# A nanobody against a MADF domain-containing protein

The site on this ant (Formicidae) MADF domain-containing protein poses a mixed chemical problem. Its helices and loops set nonpolar side chains among charged and polar ones, so a binder has to bury the former without stranding the latter. The structures and every change in binding described here come from prediction, not experiment.

Target: MFYKEDEDGNLLDDISESKELDKEIISIVRANRFLYNKNEKLYSNTQMKRLAWTTIGENLSKKKTGVEVEHRFAQLRQRFVKERKKVIQSQGRSGAGASHQIYTPQWDLYNDLMFLADTIKHRK

Starting nanobody: EVQLQASGGGLVQAGGSLRLSCAASRSISSSDFLGWYRQAPGKQRELVASIFPGGLILYPDSVKGRFAISRDNAENTVYLQMNSLKPEDTAVYYCNTIDSDNRDFWGQGTQVTVSS

Predicted structure:
Amino acid sequence: MFYKEDEDGNLLDDISESKELDKEIISIVRANRFLYNKNEKLYSNTQMKRLAWTTIGENLSKKKTGVEVEHRFAQLRQRFVKERKKVIQSQGRSGAGASHQIYTPQWDLYNDLMFLADTIKHRK
Amino acid sequence: EVQLQASGGGLVQAGGSLRLSCAASRSISSSDFLGWYRQAPGKQRELVASIFPGGLILYPDSVKGRFAISRDNAENTVYLQMNSLKPEDTAVYYCNTIDSDNRDFWGQGTQVTVSS
């Protein structure tokens, strides 16, 4: 729970800053395919990826370590995968009952993370 | 294959400036990582400036505001402008590129010495 755990501050300001920092992280990762796309040859370059996470952290509007940024993006990815699975499963449930509806994610960052959709295939 | 040739090092008084150049043997893609590193005697090599694929530029706090990385694609050259130099900046400086095929290229180092 990234948004709710703060070290005694302005909870509302932290929630707002956390969402804006998340958008900054997402934007930078989207521009750097090697951080998320296994088909990129640089994806296997562990040293360059570590340096990239550190670089992102130092260029955020509120500085973070590379470890913190990498961890935060992993959390965002995991949540996106979970929400994306709900959408896909709701699309495959073409049933006769009126209770079947397409799941619509309520998460503000879902669409910002749609560039990850093609990297989340049927199997590993 | 890229060959890198770094130059521009030398002796400078504290507070002075130097511009390092790194000439590449062929064009440098906007998709390449470009970096300047330094290594002082007995210390590990450390990044001092970089341009990542996608254009993100990074400086560590020790040089932020004093160093500037740039590139000239027409000249296939990467630069490091170093201002307000301190004795602590004394090191051998190296340029580096990593292309989208994960091929890692290093230039020979150029010595920068900052006297107090």

Numbering is sequential along each chain, not an antibody scheme. All mutations are in the binder, and each mutant is made from and compared with the reference, the best design so far.

## Phenylalanine 52 to isoleucine

In CDR2, Phe52 packs against the target's Phe34, Leu51, Ala52 and Thr55. With isoleucine here, the target is predicted to find the binder a far tighter partner, and this mutant becomes the reference. Ile52 holds no steady contact, while binder Phe33 now reaches target Leu42. Removing the ring may let the surfaces settle better, though the contacts alone don't explain the gain.

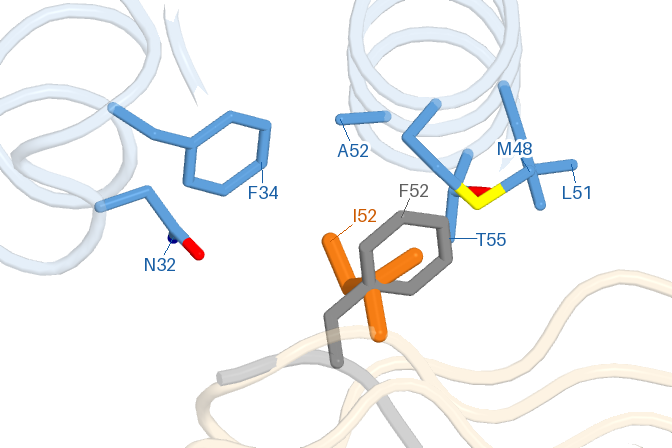
Phenylalanine 52 to isoleucine near target Phe34, Leu51, Ala52 and Thr55, with the old side chain gray, the new one orange and target residues blue. Only one of the repeated predictions is pictured each time, with dashes for its possible hydrogen bonds; the description keeps to bonds found in a majority of the models.

## Isoleucine 57 to threonine, asparagine 102 to aspartate

Ile57 grazes target Thr55, and Asn102 in CDR3 rests on target Lys41. The double mutant gains predicted affinity and becomes the reference. Thr57 stays peripheral, while Asp102 packs on target Glu40 and Lys41 and forms hydrogen bonds with the lysine involving both backbones. Binder Pro53 and Ser100 gain backbone hydrogen bonds to target Asn32 and Arg33, respectively. These bonds may outweigh the like charges of Asp102 and Glu40, but neither mutation can be credited alone.

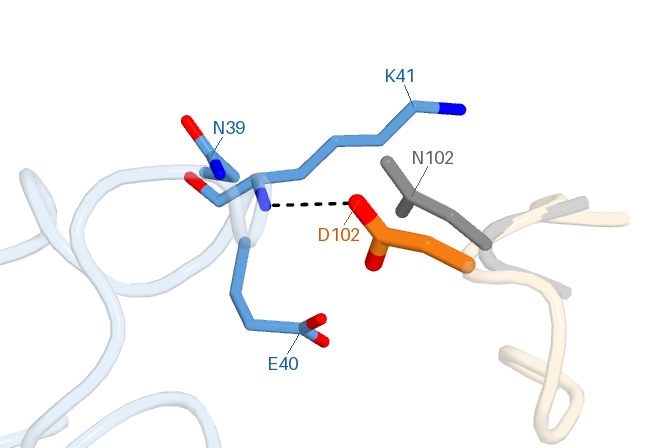
Asparagine 102 to aspartate beside target Asn39, Glu40 and Lys41, with the old binder laid onto the new pose.

## Threonine 57 to lysine

Thr57 only brushes target Thr55. Lysine is expected to leave the binder about equally potent, and the reference stands. The pose shifts and the Lys57 backbone bonds to target Asn59, but binder Ile52 and Pro53 stop packing on target Asn32. Gains and losses may cancel.

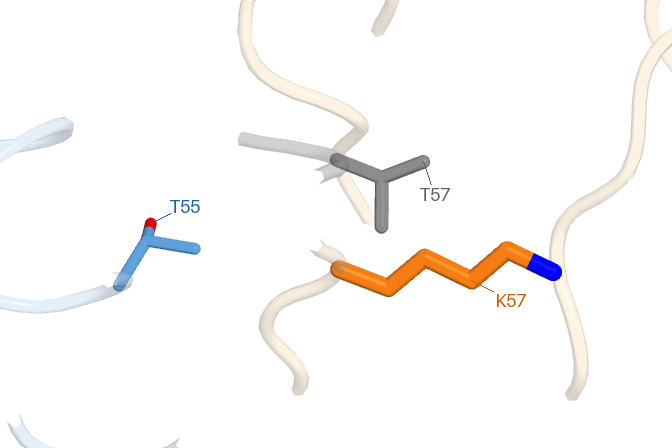
Threonine 57 to lysine near target Thr55.

## Isoleucine 98 to valine

Ile98 in CDR3 packs on target Leu42. Assuming the binder acquires valine, the modelled complex is far less stable, so isoleucine stays. One carbon shorter, Val98 hardly reaches the leucine, which in this background probably leaves a costly gap.

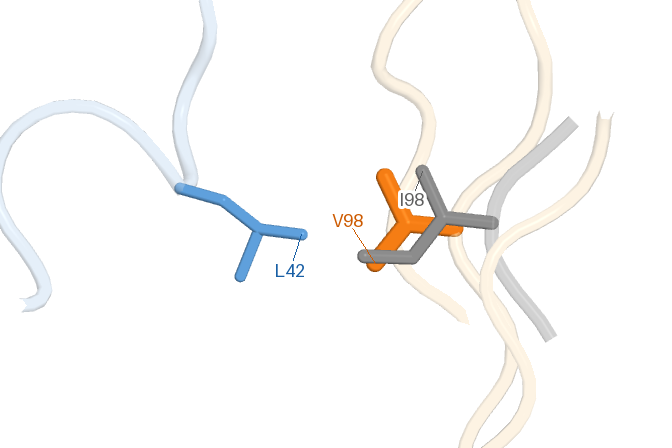
Isoleucine 98 to valine beside target Leu42.

## Proline 53 to phenylalanine, aspartate 102 to tyrosine

Pro53 packs on and bonds to target Asn32, while Asp102 engages target Glu40 and Lys41. With both mutations, the target is predicted to find a much looser partner, and the pair is dropped. No reliable pose emerges. Either ring could crowd a close backbone approach, but their effects cannot be separated.

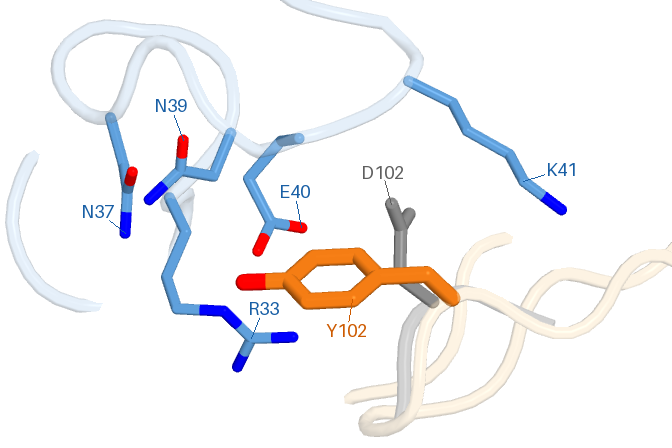
Aspartate 102 to tyrosine near target Asn39, Glu40 and Lys41, with the mutant laid onto the earlier pose.

## Leucine 58 to threonine

Leu58 lies against Leu51, Ala52 and Thr55 on a target helix. The threonine mutant loses a great deal of predicted affinity and is set aside. The pose shifts, and Thr58 keeps only Thr55 of those partners while hydrogen bonding to target Glu58. An exposed hydrogen bond is probably poor payment for lost hydrophobic burial.

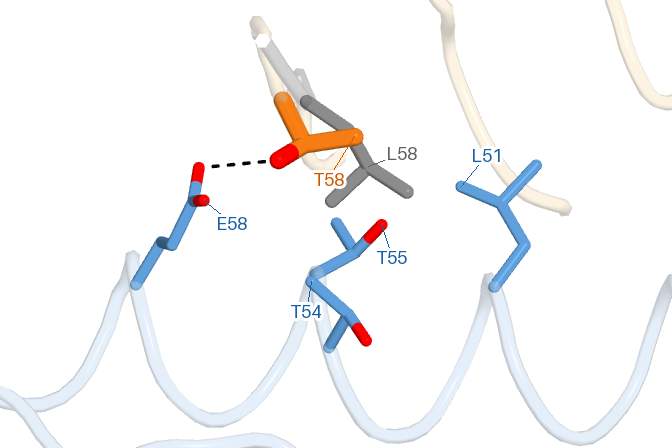
Leucine 58 to threonine near target Leu51, Thr55 and Glu58, with the old binder laid onto the new pose.

## Proline 53 to alanine

Pro53 meets target Asn32 through packing and a backbone hydrogen bond. Alanine is expected to leave potency about level, and proline is retained. Ala53 keeps the bond and packs on target Ala31, suggesting that the ring is dispensable.

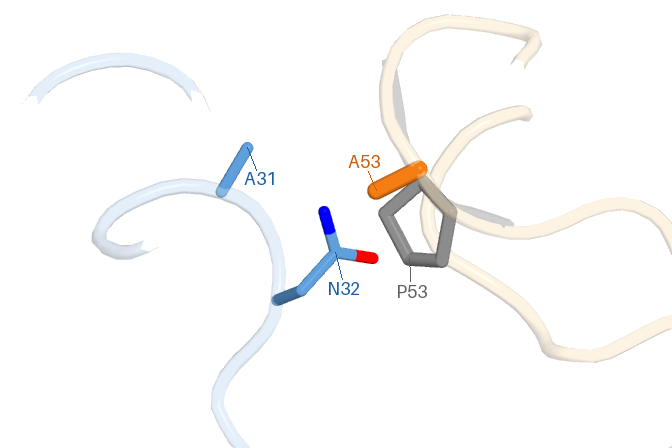
Proline 53 to alanine beside target Ala31 and Asn32.

## Serine 31 to threonine, leucine 56 to isoleucine

Ser31 has no lasting contact, whereas Leu56 spans the target's Thr55, Ile56 and Asn59. With both changes, the computed complex is much less stable, and neither is kept. Thr31 remains unengaged, and the new isoleucine touches only Thr55. Branching nearer the backbone may shorten its reach, although a cost from Thr31 cannot be excluded.

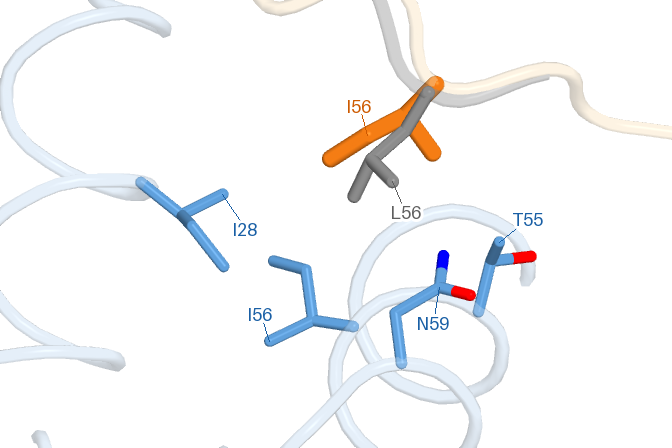
Leucine 56 to isoleucine near target Thr55, Ile56 and Asn59.

## Proline 53 to glycine

Here the ring that rests on target Asn32 is removed altogether. The target is predicted to find an essentially unchanged partner, so the reference holds. Gly53 still bonds to Asn32, although binder Ser100 loses its bond to target Arg33. As with alanine, the backbone seems to do the work at 53.

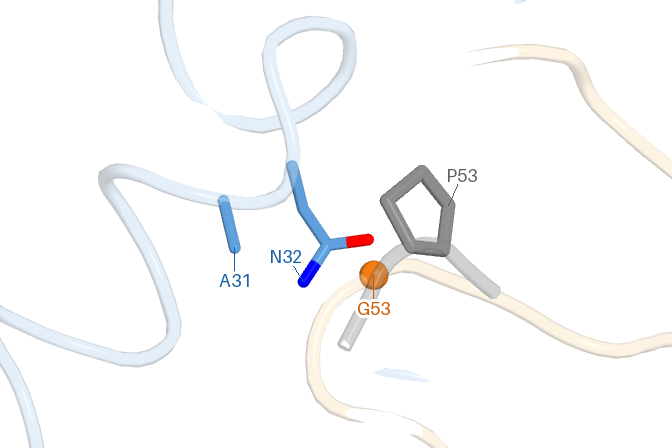
Proline 53 to glycine beside target Ala31 and Asn32.

## Tyrosine 59 to proline, serine 100 to aspartate

Tyr59 skims target Leu51, and the Ser100 backbone bonds to target Arg33. This mutant loses predicted affinity heavily and is discarded. Its pose is too uncertain to read. Proline could distort the strand beside binder Leu58, or the added charge could disturb CDR3.

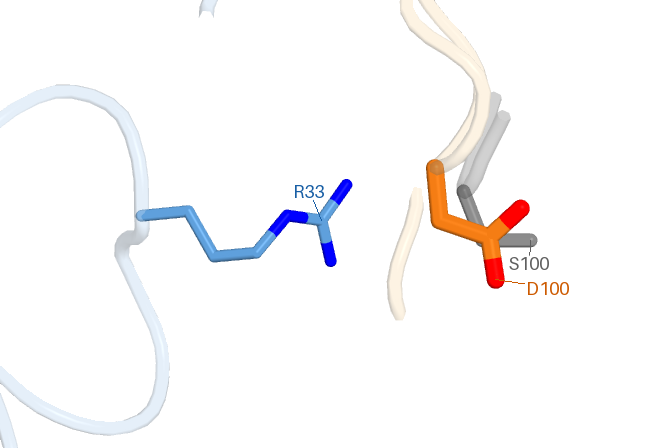
Serine 100 to aspartate near target Arg33, with the mutant laid onto the earlier pose.

## Phenylalanine 33 to isoleucine

In CDR1, Phe33 packs on target Leu42 and Met48. Isoleucine is expected to render the binder more potent, and this mutant becomes the reference. Ile33 keeps Leu42 and trades Met48 for target Phe34. A compact, branched side chain may fit between these hydrophobic residues better than a flat ring.

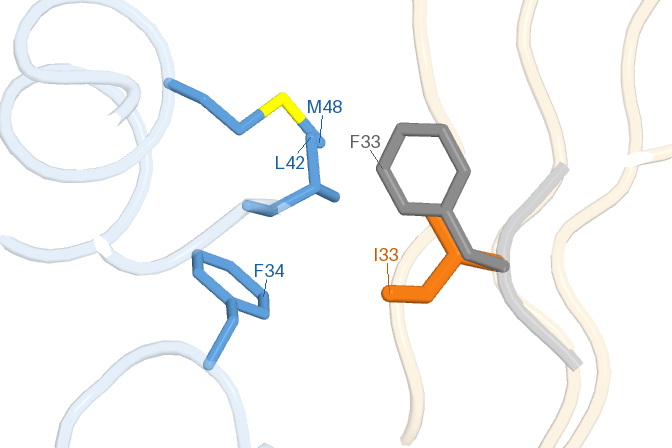
Phenylalanine 33 to isoleucine among target Phe34, Leu42 and Met48.

## Aspartate 102 to methionine, aspartate 104 to arginine

Asp102 hydrogen bonds with target Lys41, and Asp104 forms a salt bridge to it. With both replaced, the modelled complex is far less stable, so the aspartates stay. No dependable pose is found. Removing two negative charges and adding a positive one beside a lysine is a plausible cause, though each mutation's share is unknown.

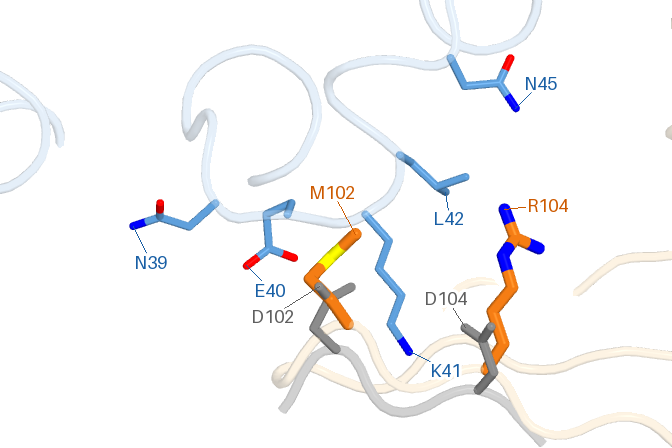
Aspartate 102 to methionine and aspartate 104 to arginine near target Glu40, Lys41 and Leu42, with the mutant laid onto the earlier pose.

## Serine 100 to glycine

Ser100 reaches target Arg33 through its backbone. With glycine, the target should find much the same partner by prediction, and serine remains. Gly100 makes no persistent contact, so that hydrogen bond appears to be worth little.

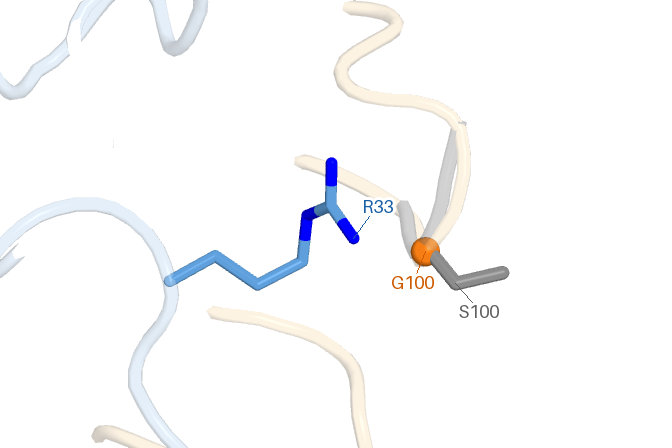
Serine 100 to glycine near target Arg33.

## Isoleucine 52 to aspartate

In the current reference, Ile52 packs on target Asn32 and Phe34. The aspartate mutant suffers a large loss of predicted affinity and is not kept. It has no convincing pose, probably because a carboxylate would have to shed water against an aromatic ring with no compensating charge.

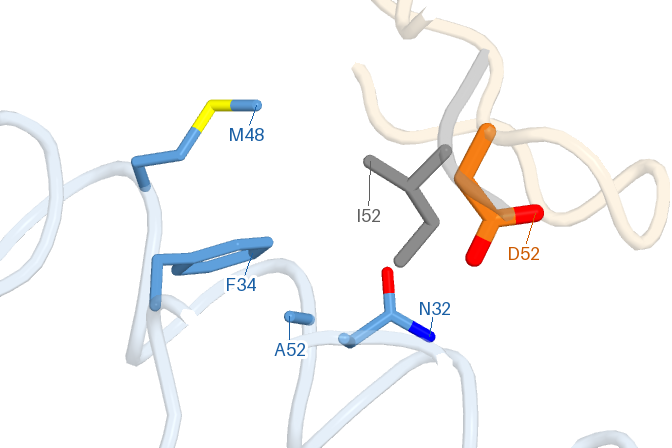
Isoleucine 52 to aspartate near target Asn32 and Phe34, with the mutant laid onto the earlier pose.

## Aspartate 101 to glutamate

Asp101 now makes only glancing contact with target Arg33. Glutamate is expected to leave the binder about as potent, and the reference is unchanged. Glu101 is just as marginal, so the extra length apparently buys no salt bridge.

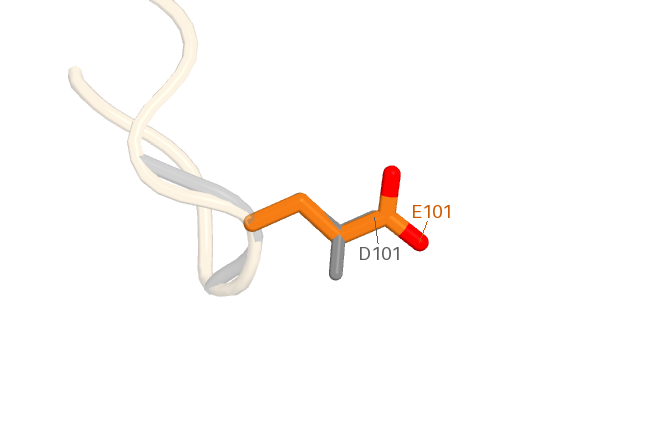
Aspartate 101 to glutamate, with no target residue close enough to be drawn.

## Isoleucine 98 to glycine

Ile98 still packs on target Leu42. Assuming glycine takes its place, the computed complex is less stable, and isoleucine stays. Gly98 scarcely meets Leu42, binder Ser100 releases target Arg33, and binder Asp102 leaves target Glu40. Losing the whole side chain may both open a gap and loosen CDR3.

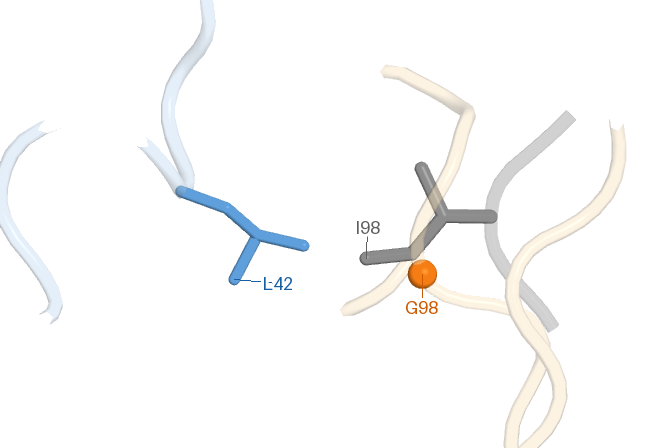
Isoleucine 98 to glycine beside target Leu42.

## Isoleucine 98 to valine, alongside Ile33

The side chain on target Leu42 is again shortened, now with isoleucine at binder position 33. This time the target is predicted to find a virtually unchanged partner, and the reference stands. Val98 makes as little contact as before, so the contacts don't explain the different result. The backgrounds differ only at 33, and Ile33 may cover Leu42 well enough to make a small gap tolerable.

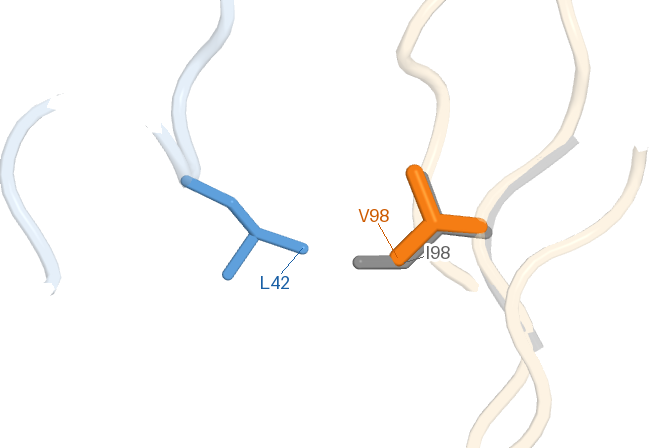
Isoleucine 98 to valine next to target Leu42.

## Isoleucine 33 to tyrosine

Ile33 sits against target Phe34 and Leu42. The tyrosine mutant loses much of its predicted affinity and is dropped. Tyr33 lies on target Met48 and Leu51 instead, and the pose shifts, pulling binder Ile52 off Phe34 and binder Leu58 off target Met48 and Ala52. The ring probably fits poorly here, as phenylalanine hinted, and the hydroxyl may add to the difficulty.

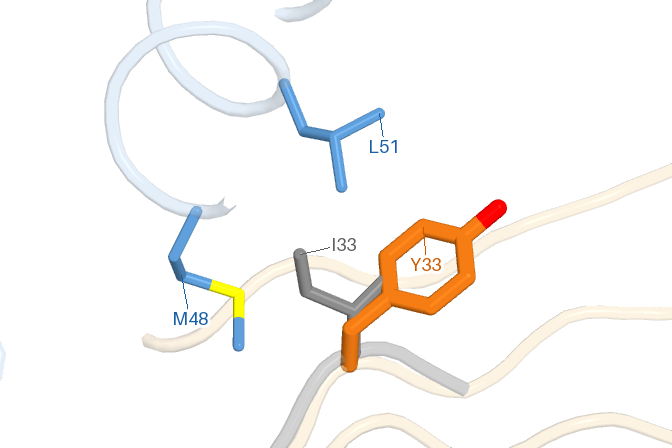
Isoleucine 33 to tyrosine near target Met48 and Leu51, with the old binder laid onto the new pose.

## Threonine 57 to lysine, alongside Ile33

Thr57 remains at the fringe of target Thr55. Lysine is again expected to leave potency about the same, so threonine stays. Lys57 only grazes Thr55, consistent with a side chain that faces mostly solvent.

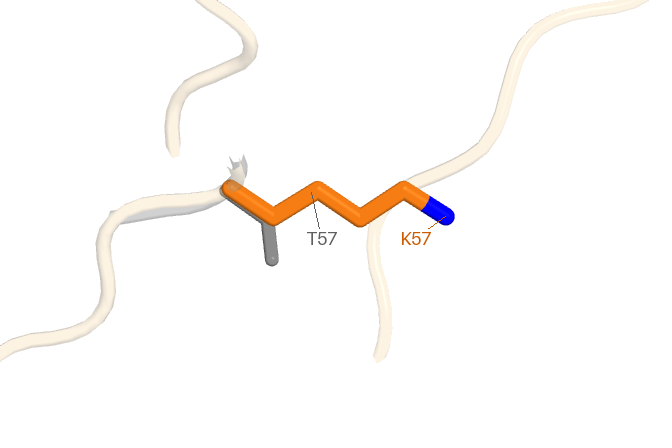
Threonine 57 to lysine, with no target residue close enough to be drawn.

## What this target wants from a binder

The best design carries Ile33, Ile52, Thr57 and Asp102. It is predicted to bind far better than the starting nanobody, with a confidently modelled interface.

Final nanobody: EVQLQASGGGLVQAGGSLRLSCAASRSISSSDILGWYRQAPGKQRELVASIIPGGLTLYPDSVKGRFAISRDNAENTVYLQMNSLKPEDTAVYYCNTIDSDDRDFWGQGTQVTVSS

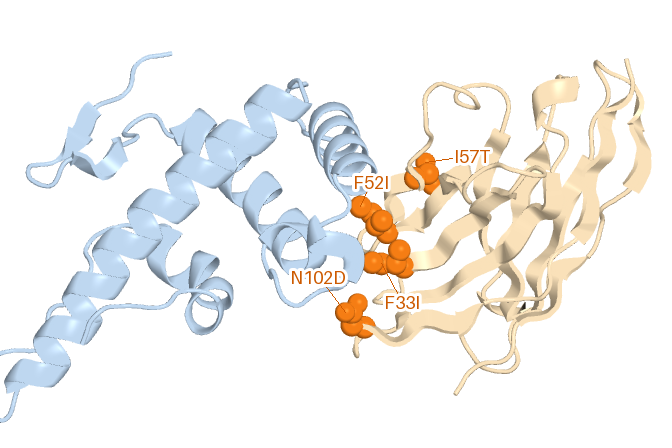
The final complex, with the target pale blue, the binder pale orange and the side chains that differ from the start as orange spheres.

The predictions favor an aliphatic center. Isoleucines at binder positions 33, 52 and 98 together cover the target's Phe34 and Leu42, and valine serves at 98 only alongside Ile33. Binder Leu58 covers the target's Met48, Leu51, Ala52 and Thr55, and binder Leu56 continues along that helix, though its mutation was never tested alone.

At the rim, the favored arrangement has binder Asp102 and Asp104 at target Lys41, on evidence from double mutants, and a small residue at 53 whose backbone bonds to target Asn32. Framework Lys64 adds an untested salt bridge to target Glu58. Binder positions 57, 100 and 101 accept the single substitutions tried.

The predictions argue against aromatic rings at 33 and 52, a carboxylate at 52, a short polar residue at 58 and glycine at 98. With less certainty, they also discourage isoleucine at 56, bulk at 53 or 102, proline at 59 paired with aspartate at 100, and positive charge facing the target's Lys41.